Design review of an antibody Fv against a TrfB repressor domain protein

The target was a TrfB transcriptional repressor protein domain-containing protein from Pseudomonadota, possibly a single domain of it. The site was a mostly helical surface with adjoining loops.

Target sequence: MTAAEFEAVRPLLNISDDRIKAARLALVDGQTLAAVGYQFGWSRQAVGDAVNVVWKKLEDYHEAQRVTANAGALLPPGWEQVTLIAPSHLIAKFRSEIAQASPPPMQGKPRTRKTKEK

Starting design: VH: EVQLVESGGGLVQPGGSLRLSCAASGFYLVISEINWVRQAPGKGLEWVGEIKTKYQGGTTHYAESVKGRFTISRDDSKNSLYLQMNSLKTEDTAVYYCARDDDYGDGDDDDDDGKQPWGQGTTVTVSS VL: DIVMTQTPLSLSVTPGQPASISCKSSQSVVDEYGFINLNWVLQKPGQSPQRLIYEGSNRDSGVPDRFSGSGSGTDFTLKISRVEAEDVGVYYCMQSEELRTFGQGTKLEIK

A model of the two together, with the target as the first chain:
Amino acid sequence: MTAAEFEAVRPLLNISDDRIKAARLALVDGQTLAAVGYQFGWSRQAVGDAVNVVWKKLEDYHEAQRVTANAGALLPPGWEQVTLIAPSHLIAKFRSEIAQASPPPMQGKPRTRKTKEK
Amino acid sequence: EVQLVESGGGLVQPGGSLRLSCAASGFYLVISEINWVRQAPGKGLEWVGEIKTKYQGGTTHYAESVKGRFTISRDDSKNSLYLQMNSLKTEDTAVYYCARDDDYGDGDDDDDDGKQPWGQGTTVTVSS
Amino acid sequence: DIVMTQTPLSLSVTPGQPASISCKSSQSVVDEYGFINLNWVLQKPGQSPQRLIYEGSNRDSGVPDRFSGSGSGTDFTLKISRVEAEDVGVYYCMQSEELRTFGQGTKLEIK
Repeated sequence: MTAAEFEAVRPLLNISDDRIKAARLALVDGQTLAAVGYQFGWSRQAVGDAVNVVWKKLEDYHEAQRVTANAGALLPPGWEQVTLIAPSHLIAKFRSEIAQASPPPMQGKPRTRKTKEK
Repeated sequence: EVQLVESGGGLVQPGGSLRLSCAASGFYLVISEINWVRQAPGKGLEWVGEIKTKYQGGTTHYAESVKGRFTISRDDSKNSLYLQMNSLKTEDTAVYYCARDDDYGDGDDDDDDGKQPWGQGTTVTVSS
Repeated sequence: DIVMTQTPLSLSVTPGQPASISCKSSQSVVDEYGFINLNWVLQKPGQSPQRLIYEGSNRDSGVPDRFSGSGSGTDFTLKISRVEAEDVGVYYCMQSEELRTFGQGTKLEIK
């Protein structure tokens, strides 16, 4: 488990600070359950429980990412969804180019057709 | 429910190869220490080897009787463990078990998961 | 390798009577952090092995309190205060301090 992955799931954890610290020593730093248990005065099982809670949250996080990616995979061929950070003038230019390439919004046709049909 | 299920056993001639599988459910193999243990007919239990957790480097260790011939590997996407057995000898005839050595919770702070699961075993017979 | 020696190798007990099994290791099974890496495992007839005791004296979930483990360093004992019919099987001690090693097993039978 990378440090970045751990920090990504940290805000999602609903356990004590000490349990988070213990899990990090194992999952990120690679310490054994015995070594971490010694440091905290805990059983190996208590350390293992904290490790499991964090790992389960990471699996949930990856599943959420996968679900989001699958929604993007339903896009038409040649289309993708991205999020980017860039100067505002480049964003405006890119939006303009996308609008020229995109079909009109699906708000339906002008109301003049409905009034002609009676 | 925490469960381990072995498969892949069979009859093989000396010098042959077999690959055993161990499928886990109810817990994550990748953060668990898993052991292969075997039992020859009418004999006691003999440790075969282990694989450490991924965060401990996923290192493997083997009993001297199988070192160089057996290889343990893990497939995280299938939550499964494998024992590749090469250059098999008649002495390798046994029921093979996978077992979780560590006592982990289920990740929900429930106290009902202190069990050390063993699989039901898969039989390997090495005979000409 | 840490050698595990069990005594006795066979035990025949009248129901309701106590039983005691000794396990001696060739080296200490206590790690540098003070954890005792000694387990007791029971294999009932026709079944897979199941852990009874971990860390020398802690009962696994669902293990009756008539089972107790004790000992330290290199000398360990499993006691059954009142043997019952379902206790038949082979009892193994197993160390996990340096890789893993099982004792020879102690077969428990009912008289």

All structures and outcomes here were computed from a structural model, so they are plausible predictions that have not been checked by measurement. Numbering is sequential along each chain, not by an antibody scheme.

At the start, heavy-chain CDR-H1 lay against target Trp55, CDR-H2 reached target Ala26 and Leu27, and the acidic CDR-H3 ran along target Gln45 to Asn52. The light chain covered target Ala34, Ala35, Tyr38 and Arg44. Each trial was made from, and compared with, the best design so far, called the working design.

1. Heavy-chain Lys54 to Phe was favored by the calculation. This CDR-H2 lysine had made no steady contact, whereas the phenylalanine packed against target Met1, Leu27 and Trp55. Covering that hydrophobic patch probably outweighed losses elsewhere, including the salt bridge from heavy-chain Asp108 to target Lys56. The mutation was kept.

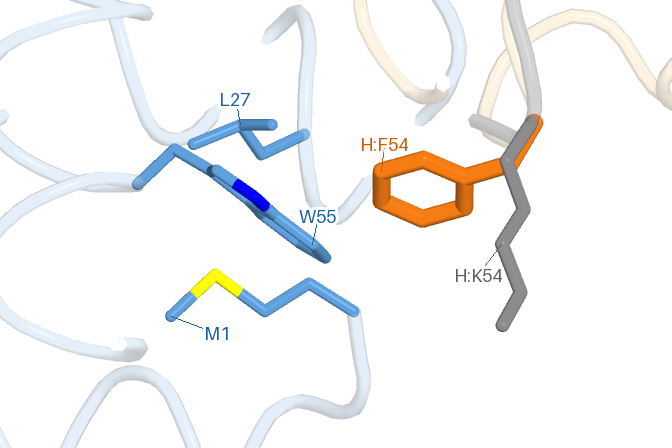
Heavy-chain Lys54 to Phe, with the old side chain in gray, the new one in orange, and target Met1, Leu27 and Trp55 in blue. In every panel, a dashed line is a polar contact in that particular model; the discussion ignores those that don't recur across predictions.

2. Heavy-chain Tyr55 to Trp, Gly58 to Ser and Asp103 to Ala together came out ahead in the prediction. In CDR-H2, the tryptophan retained the tyrosine's contacts with target Ala26, Leu27 and Gly30, added Leu33 and Val51, and hydrogen-bonded to the Gln31 backbone. Heavy-chain Ser58 found no steady partner, and Ala103 in CDR-H3 gave up a salt bridge to target Arg44. The larger ring was the likeliest contributor, although it was not tested alone. All three were carried forward.

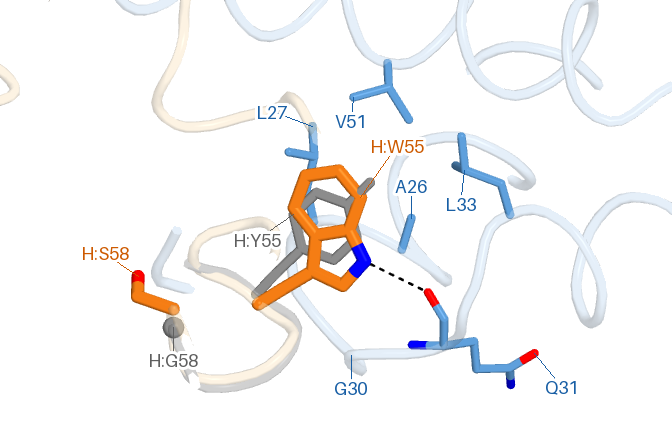
Heavy-chain Tyr55 to Trp and Gly58 to Ser, with target Ala26, Leu27, Gly30, Gln31, Leu33 and Val51.

3. Heavy-chain Ile34 to Val, Arg100 to Val and Asp102 to Ser were predicted to stabilize the complex. None of the original residues had steadily touched the target, and of the replacements only Ser102 in CDR-H3 did, hydrogen-bonding to target Gln45. Nearby, heavy-chain Tyr104 gained contact with target Asn52, and heavy-chain Asp106 a backbone hydrogen bond with target Arg19. The loop may have settled better, but no single mutation could be credited. All three entered the working design.

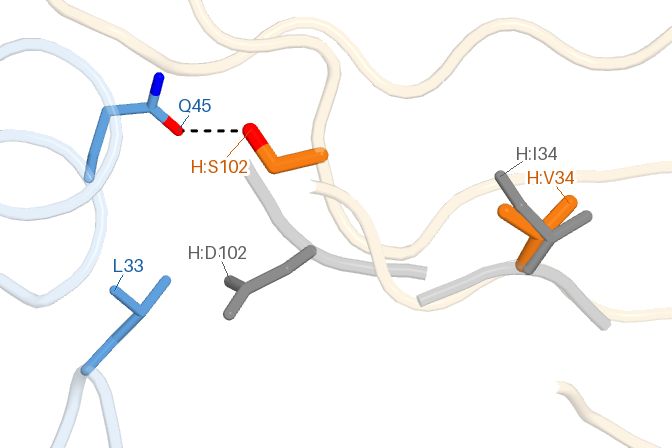
Heavy-chain Asp102 to Ser and Ile34 to Val, with target Leu33 and Gln45.

4. Heavy-chain Tyr28 to Val and Tyr104 to Met, with light-chain Tyr33 to Trp, were strongly disfavored by the calculation. The short valine in CDR-H1 still reached target Trp55 but no longer Lys56 or Glu59. The methionine in CDR-H3 exchanged target Leu33 and Gln45 for Asp49, and neighboring hydrogen bonds to target Gln45 and Asp49 disappeared. The CDR-L1 tryptophan kept the same partners, so the lost heavy-chain rings seemed the likelier cause. The set was dropped.

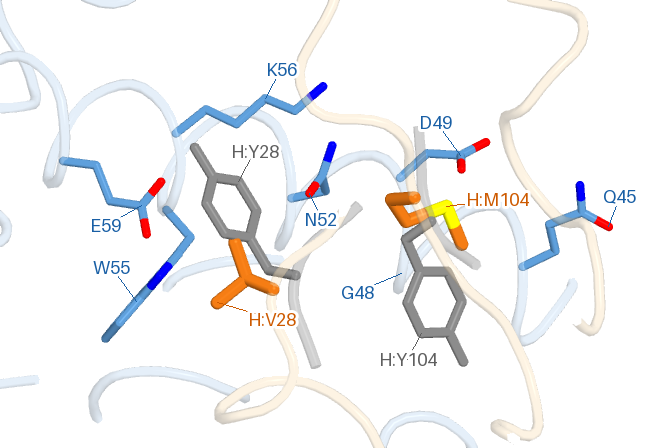
Heavy-chain Tyr104 to Met and Tyr28 to Val, with target Gln45, Gly48, Asp49, Asn52, Trp55, Lys56 and Glu59.

5. Heavy-chain Ile31 to Trp was predicted to be very harmful. The CDR-H1 isoleucine had nestled against target Val51, Asn52 and Trp55, and with tryptophan the binder could not be placed reliably. The indole was probably too bulky for that spot on the helix. Isoleucine stayed.

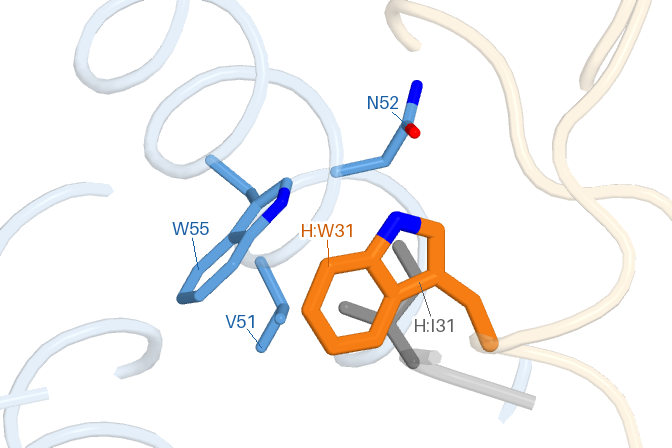
Heavy-chain Ile31 to Trp, with target Val51, Asn52 and Trp55.

6. Light-chain Asp31 to Asn was predicted to be harmless but brought no gain. Both side chains, in CDR-L1, only grazed target Ala34 and Arg44, suggesting that the charge mattered little despite the nearby arginine. The mutation was not adopted.

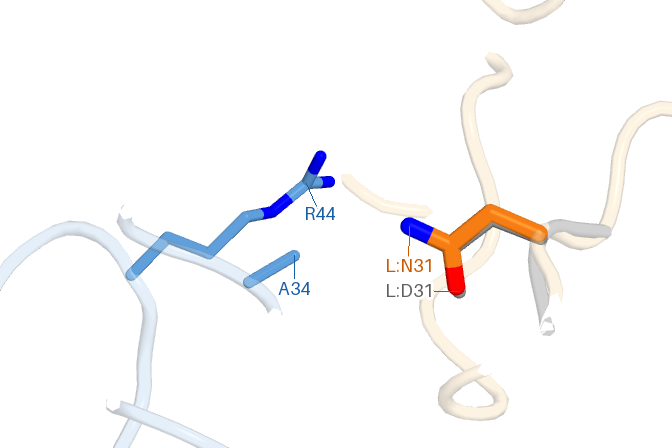
Light-chain Asp31 to Asn, with target Ala34 and Arg44.

7. Heavy-chain Trp55 to Gly, Gln56 to Tyr and Ser102 to Asn came out far behind in the prediction. Glycine preserved none of the tryptophan's contacts. The tyrosine rested on target Thr32 in place of a hydrogen bond to the target Gly30 backbone, and the asparagine only brushed target Gln45. Uncovering the hydrophobic patch plausibly cost most, with the lost hydrogen bonds adding to it. None was kept.

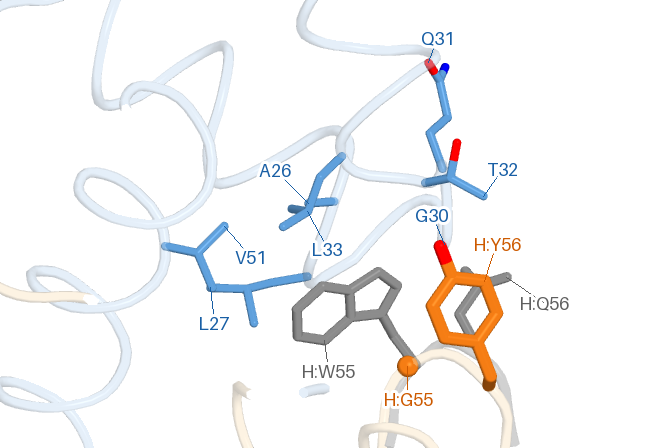
Heavy-chain Trp55 to Gly and Gln56 to Tyr, with target Ala26, Leu27, Gly30, Thr32, Leu33 and Val51.

8. Heavy-chain Ile31 to His was predicted to destabilize the complex greatly. As with tryptophan, no dependable binding arrangement emerged. Histidine is smaller and more polar than tryptophan, so the surface at target Val51, Asn52 and Trp55 may select for aliphatic shape as well as limited size. The mutation was rejected.

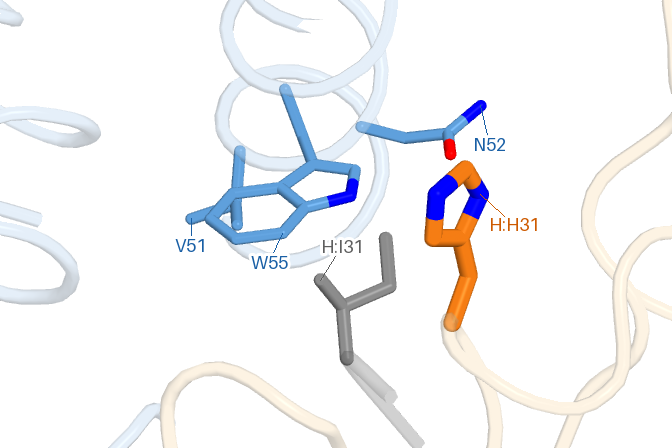
Heavy-chain Ile31 to His, with target Val51, Asn52 and Trp55.

9. Heavy-chain Trp55 to Thr and Gly107 to Asn, with light-chain Tyr33 to Met, were heavily disfavored by the calculation. Threonine reached only target Ala26 and Leu27 and lost the hydrogen bond to Gln31, while methionine let go of target Ala34. A backbone hydrogen bond between the new CDR-H3 asparagine and target Arg19 apparently could not offset the thinner packing. The working design stood.

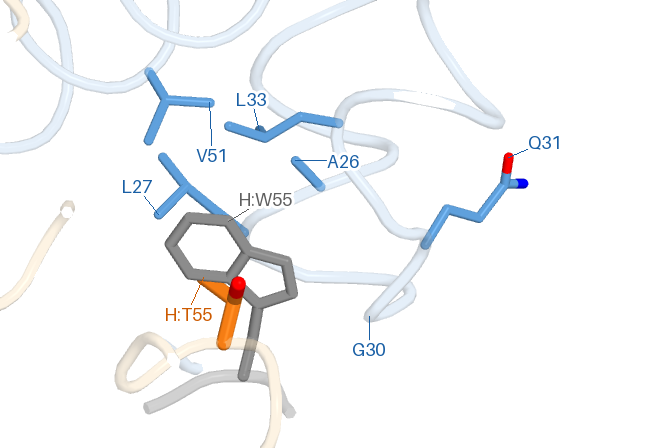
Heavy-chain Trp55 to Thr, with target Ala26, Leu27, Gly30, Gln31, Leu33 and Val51.

10. Heavy-chain Val30 to Ile, Trp55 to Val and Ala103 to Asp were predicted to be severely harmful. Isoleucine maintained the CDR-H1 contact with target Trp55, but the new CDR-H2 valine touched only target Gly30. The restored aspartate barely met the target, and its heavy-chain neighbors Ser102 and Tyr104 lost their hold on target Gln45. Both the missing ring and a disturbed CDR-H3 may have contributed. The mutations were discarded.

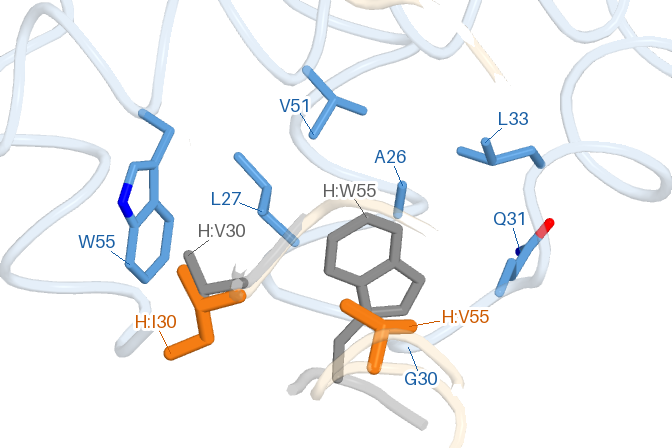
Heavy-chain Trp55 to Val and Val30 to Ile, with target Ala26, Leu27, Gly30, Leu33, Val51 and Trp55.

11. Heavy-chain Tyr28 to Phe and Gly114 to Ser, with light-chain Tyr33 to Leu, came out behind in the prediction. Phenylalanine and leucine kept the tyrosines' partners, and the CDR-H3 serine packed against target Gln45. Only the contact between light-chain Phe35 and target Gly37 was lost, so the contacts did not clearly explain the decline. Nothing was carried forward.

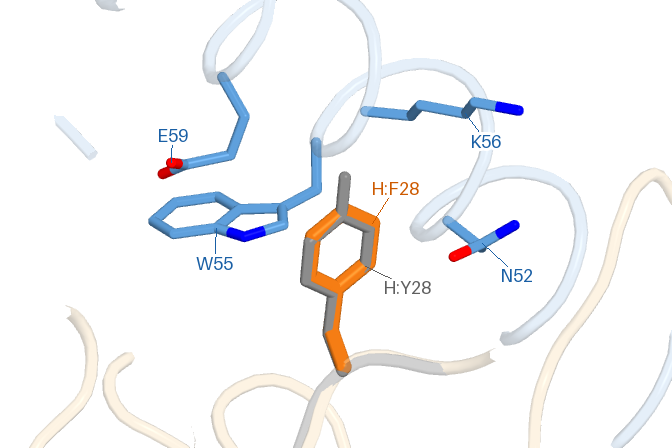
Heavy-chain Tyr28 to Phe, with target Asn52, Trp55, Lys56 and Glu59.

12. Heavy-chain Trp55 to Phe, Asp112 to Gly and Asp113 to Glu came out about level in the prediction. Phenylalanine still covered target Ala26, Leu27, Leu33 and Val51, though it lost Gly30 and the hydrogen bond to Gln31. The two CDR-H3 positions remained peripheral. Unless those changes masked a loss, aromatic coverage seemed to matter more than the hydrogen bond. The working design was retained.

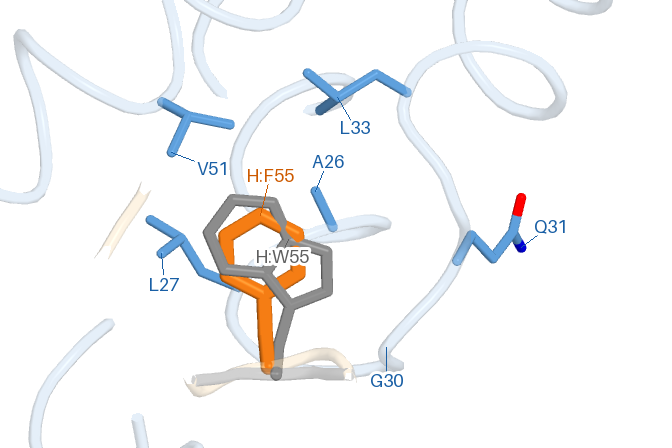
Heavy-chain Trp55 to Phe, with target Ala26, Leu27, Gly30, Gln31, Leu33 and Val51.

13. Heavy-chain Ile31 to His, Gly105 to Arg and Asp112 to Lys were predicted to destabilize the complex severely. The model was too uncertain to show new contacts. The histidine had done similar damage alone and could account for the result. Arginine may also have crowded the spot where the CDR-H3 glycine's backbone had hydrogen-bonded to target Asp49 and Asn52. The set was rejected.

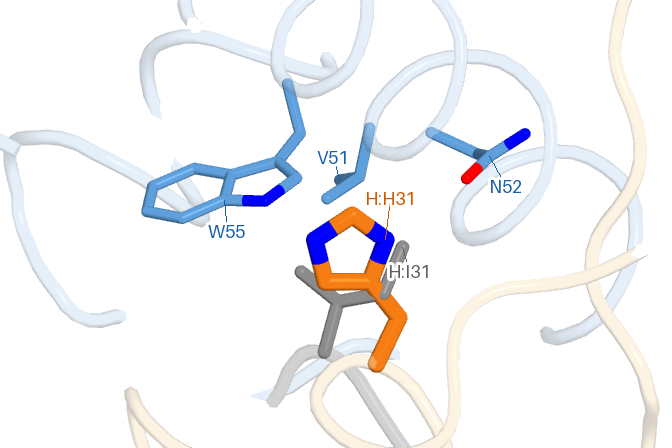
Heavy-chain Ile31 to His, with target Val51, Asn52 and Trp55.

14. Heavy-chain Tyr104 to Trp and Gly114 to Glu, with light-chain Tyr33 to Asn, were disfavored by the calculation. Tryptophan kept the same partners, and glutamate packed against target Gln45. In CDR-L1, the asparagine lost target Ala35, and light-chain Phe35 lost target Gly37. Reduced light-chain packing was one possible cause, although the mutations were not separated. None was adopted.

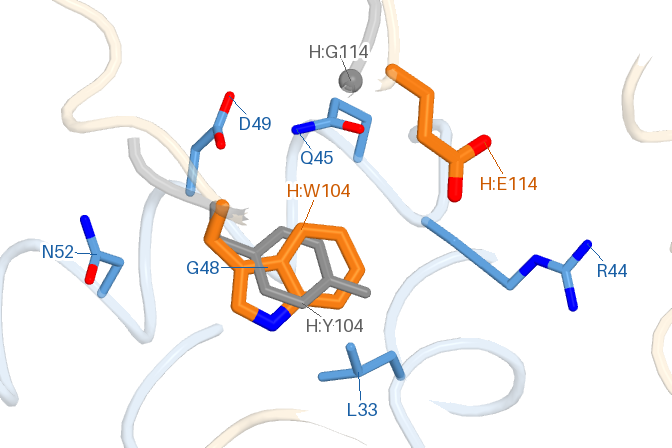
Heavy-chain Tyr104 to Trp and Gly114 to Glu, with target Leu33, Arg44, Gln45, Gly48, Asp49 and Asn52.

15. Heavy-chain Ile31 to Val, Trp55 to Val and Gln56 to Asp fell far behind in the prediction. The binder shifted on the target. The CDR-H1 valine retained the isoleucine's partners, but the CDR-H2 valine held only target Ala26 and Leu33, and the aspartate hydrogen-bonded to the backbone of target Leu33 instead of Gly30. Heavy-chain Tyr104 lost target Leu33 and Gln45. A new salt bridge from heavy-chain Glu33 to target Arg44 apparently did not make up for the lost aromatic packing. The mutations were dropped.

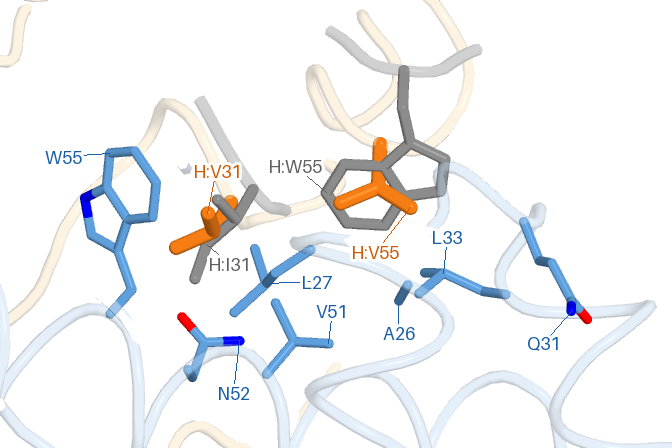
Heavy-chain Trp55 to Val and Ile31 to Val, with the old binder laid onto the new pose beside target Ala26, Leu27, Leu33, Val51, Asn52 and Trp55.

The best design overall came from trial 3 and stood far ahead of the start in the prediction. It carried heavy-chain Ile34 to Val, Lys54 to Phe, Tyr55 to Trp, Gly58 to Ser, Arg100 to Val, Asp102 to Ser and Asp103 to Ala, and its interface was modelled with confidence.

Final design: VH: EVQLVESGGGLVQPGGSLRLSCAASGFYLVISEVNWVRQAPGKGLEWVGEIKTFWQGSTTHYAESVKGRFTISRDDSKNSLYLQMNSLKTEDTAVYYCAVDSAYGDGDDDDDDGKQPWGQGTTVTVSS VL: DIVMTQTPLSLSVTPGQPASISCKSSQSVVDEYGFINLNWVLQKPGQSPQRLIYEGSNRDSGVPDRFSGSGSGTDFTLKISRVEAEDVGVYYCMQSEELRTFGQGTKLEIK

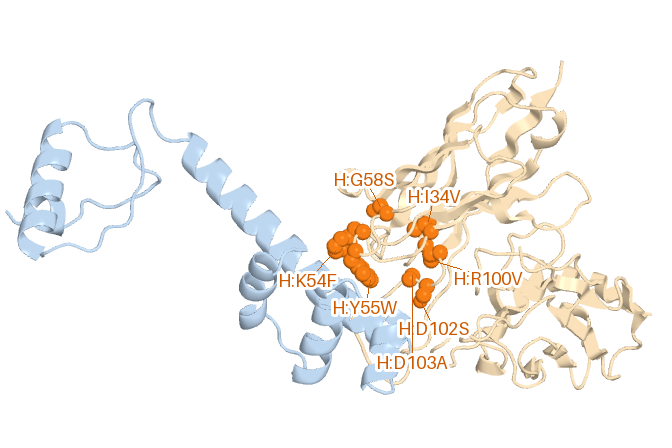
The whole final complex, with the target in pale blue, the binder in pale orange and the side chains that differ from the start as orange spheres.

Against this target, the predictions favored aromatic coverage by CDR-H2. Heavy-chain Phe54, over target Met1, Leu27 and Trp55, was the only gain shown in isolation. At heavy-chain position 55, Trp or Phe suited the patch of target Ala26, Leu27, Leu33 and Val51. In CDR-H1, the favored design placed the aliphatic heavy-chain Ile31 against target Val51, Asn52 and Trp55, and the ring of heavy-chain Tyr28 along target Trp55, Lys56 and Glu59.

Support for the other positions was less direct. In CDR-H3, the predictions favored a combination of small, polar heavy-chain Ser102 at target Gln45, aromatic heavy-chain Tyr104 over target Gly48, and the heavy-chain Gly105 backbone against target Asp49 and Asn52. The rings of light-chain Tyr33 and Phe35 covered the helix around target Ala34. Salt bridges joined heavy-chain Asp106 to target Lys56 and light-chain Glu55 to target Arg44, although neither acid was varied.

The predictions argued most clearly against Trp or His at heavy-chain position 31. They also disfavored every combination that put Gly, Thr or Val at heavy-chain position 55 or replaced heavy-chain Tyr28, heavy-chain Tyr104 or light-chain Tyr33, though none of those mutations was tested alone.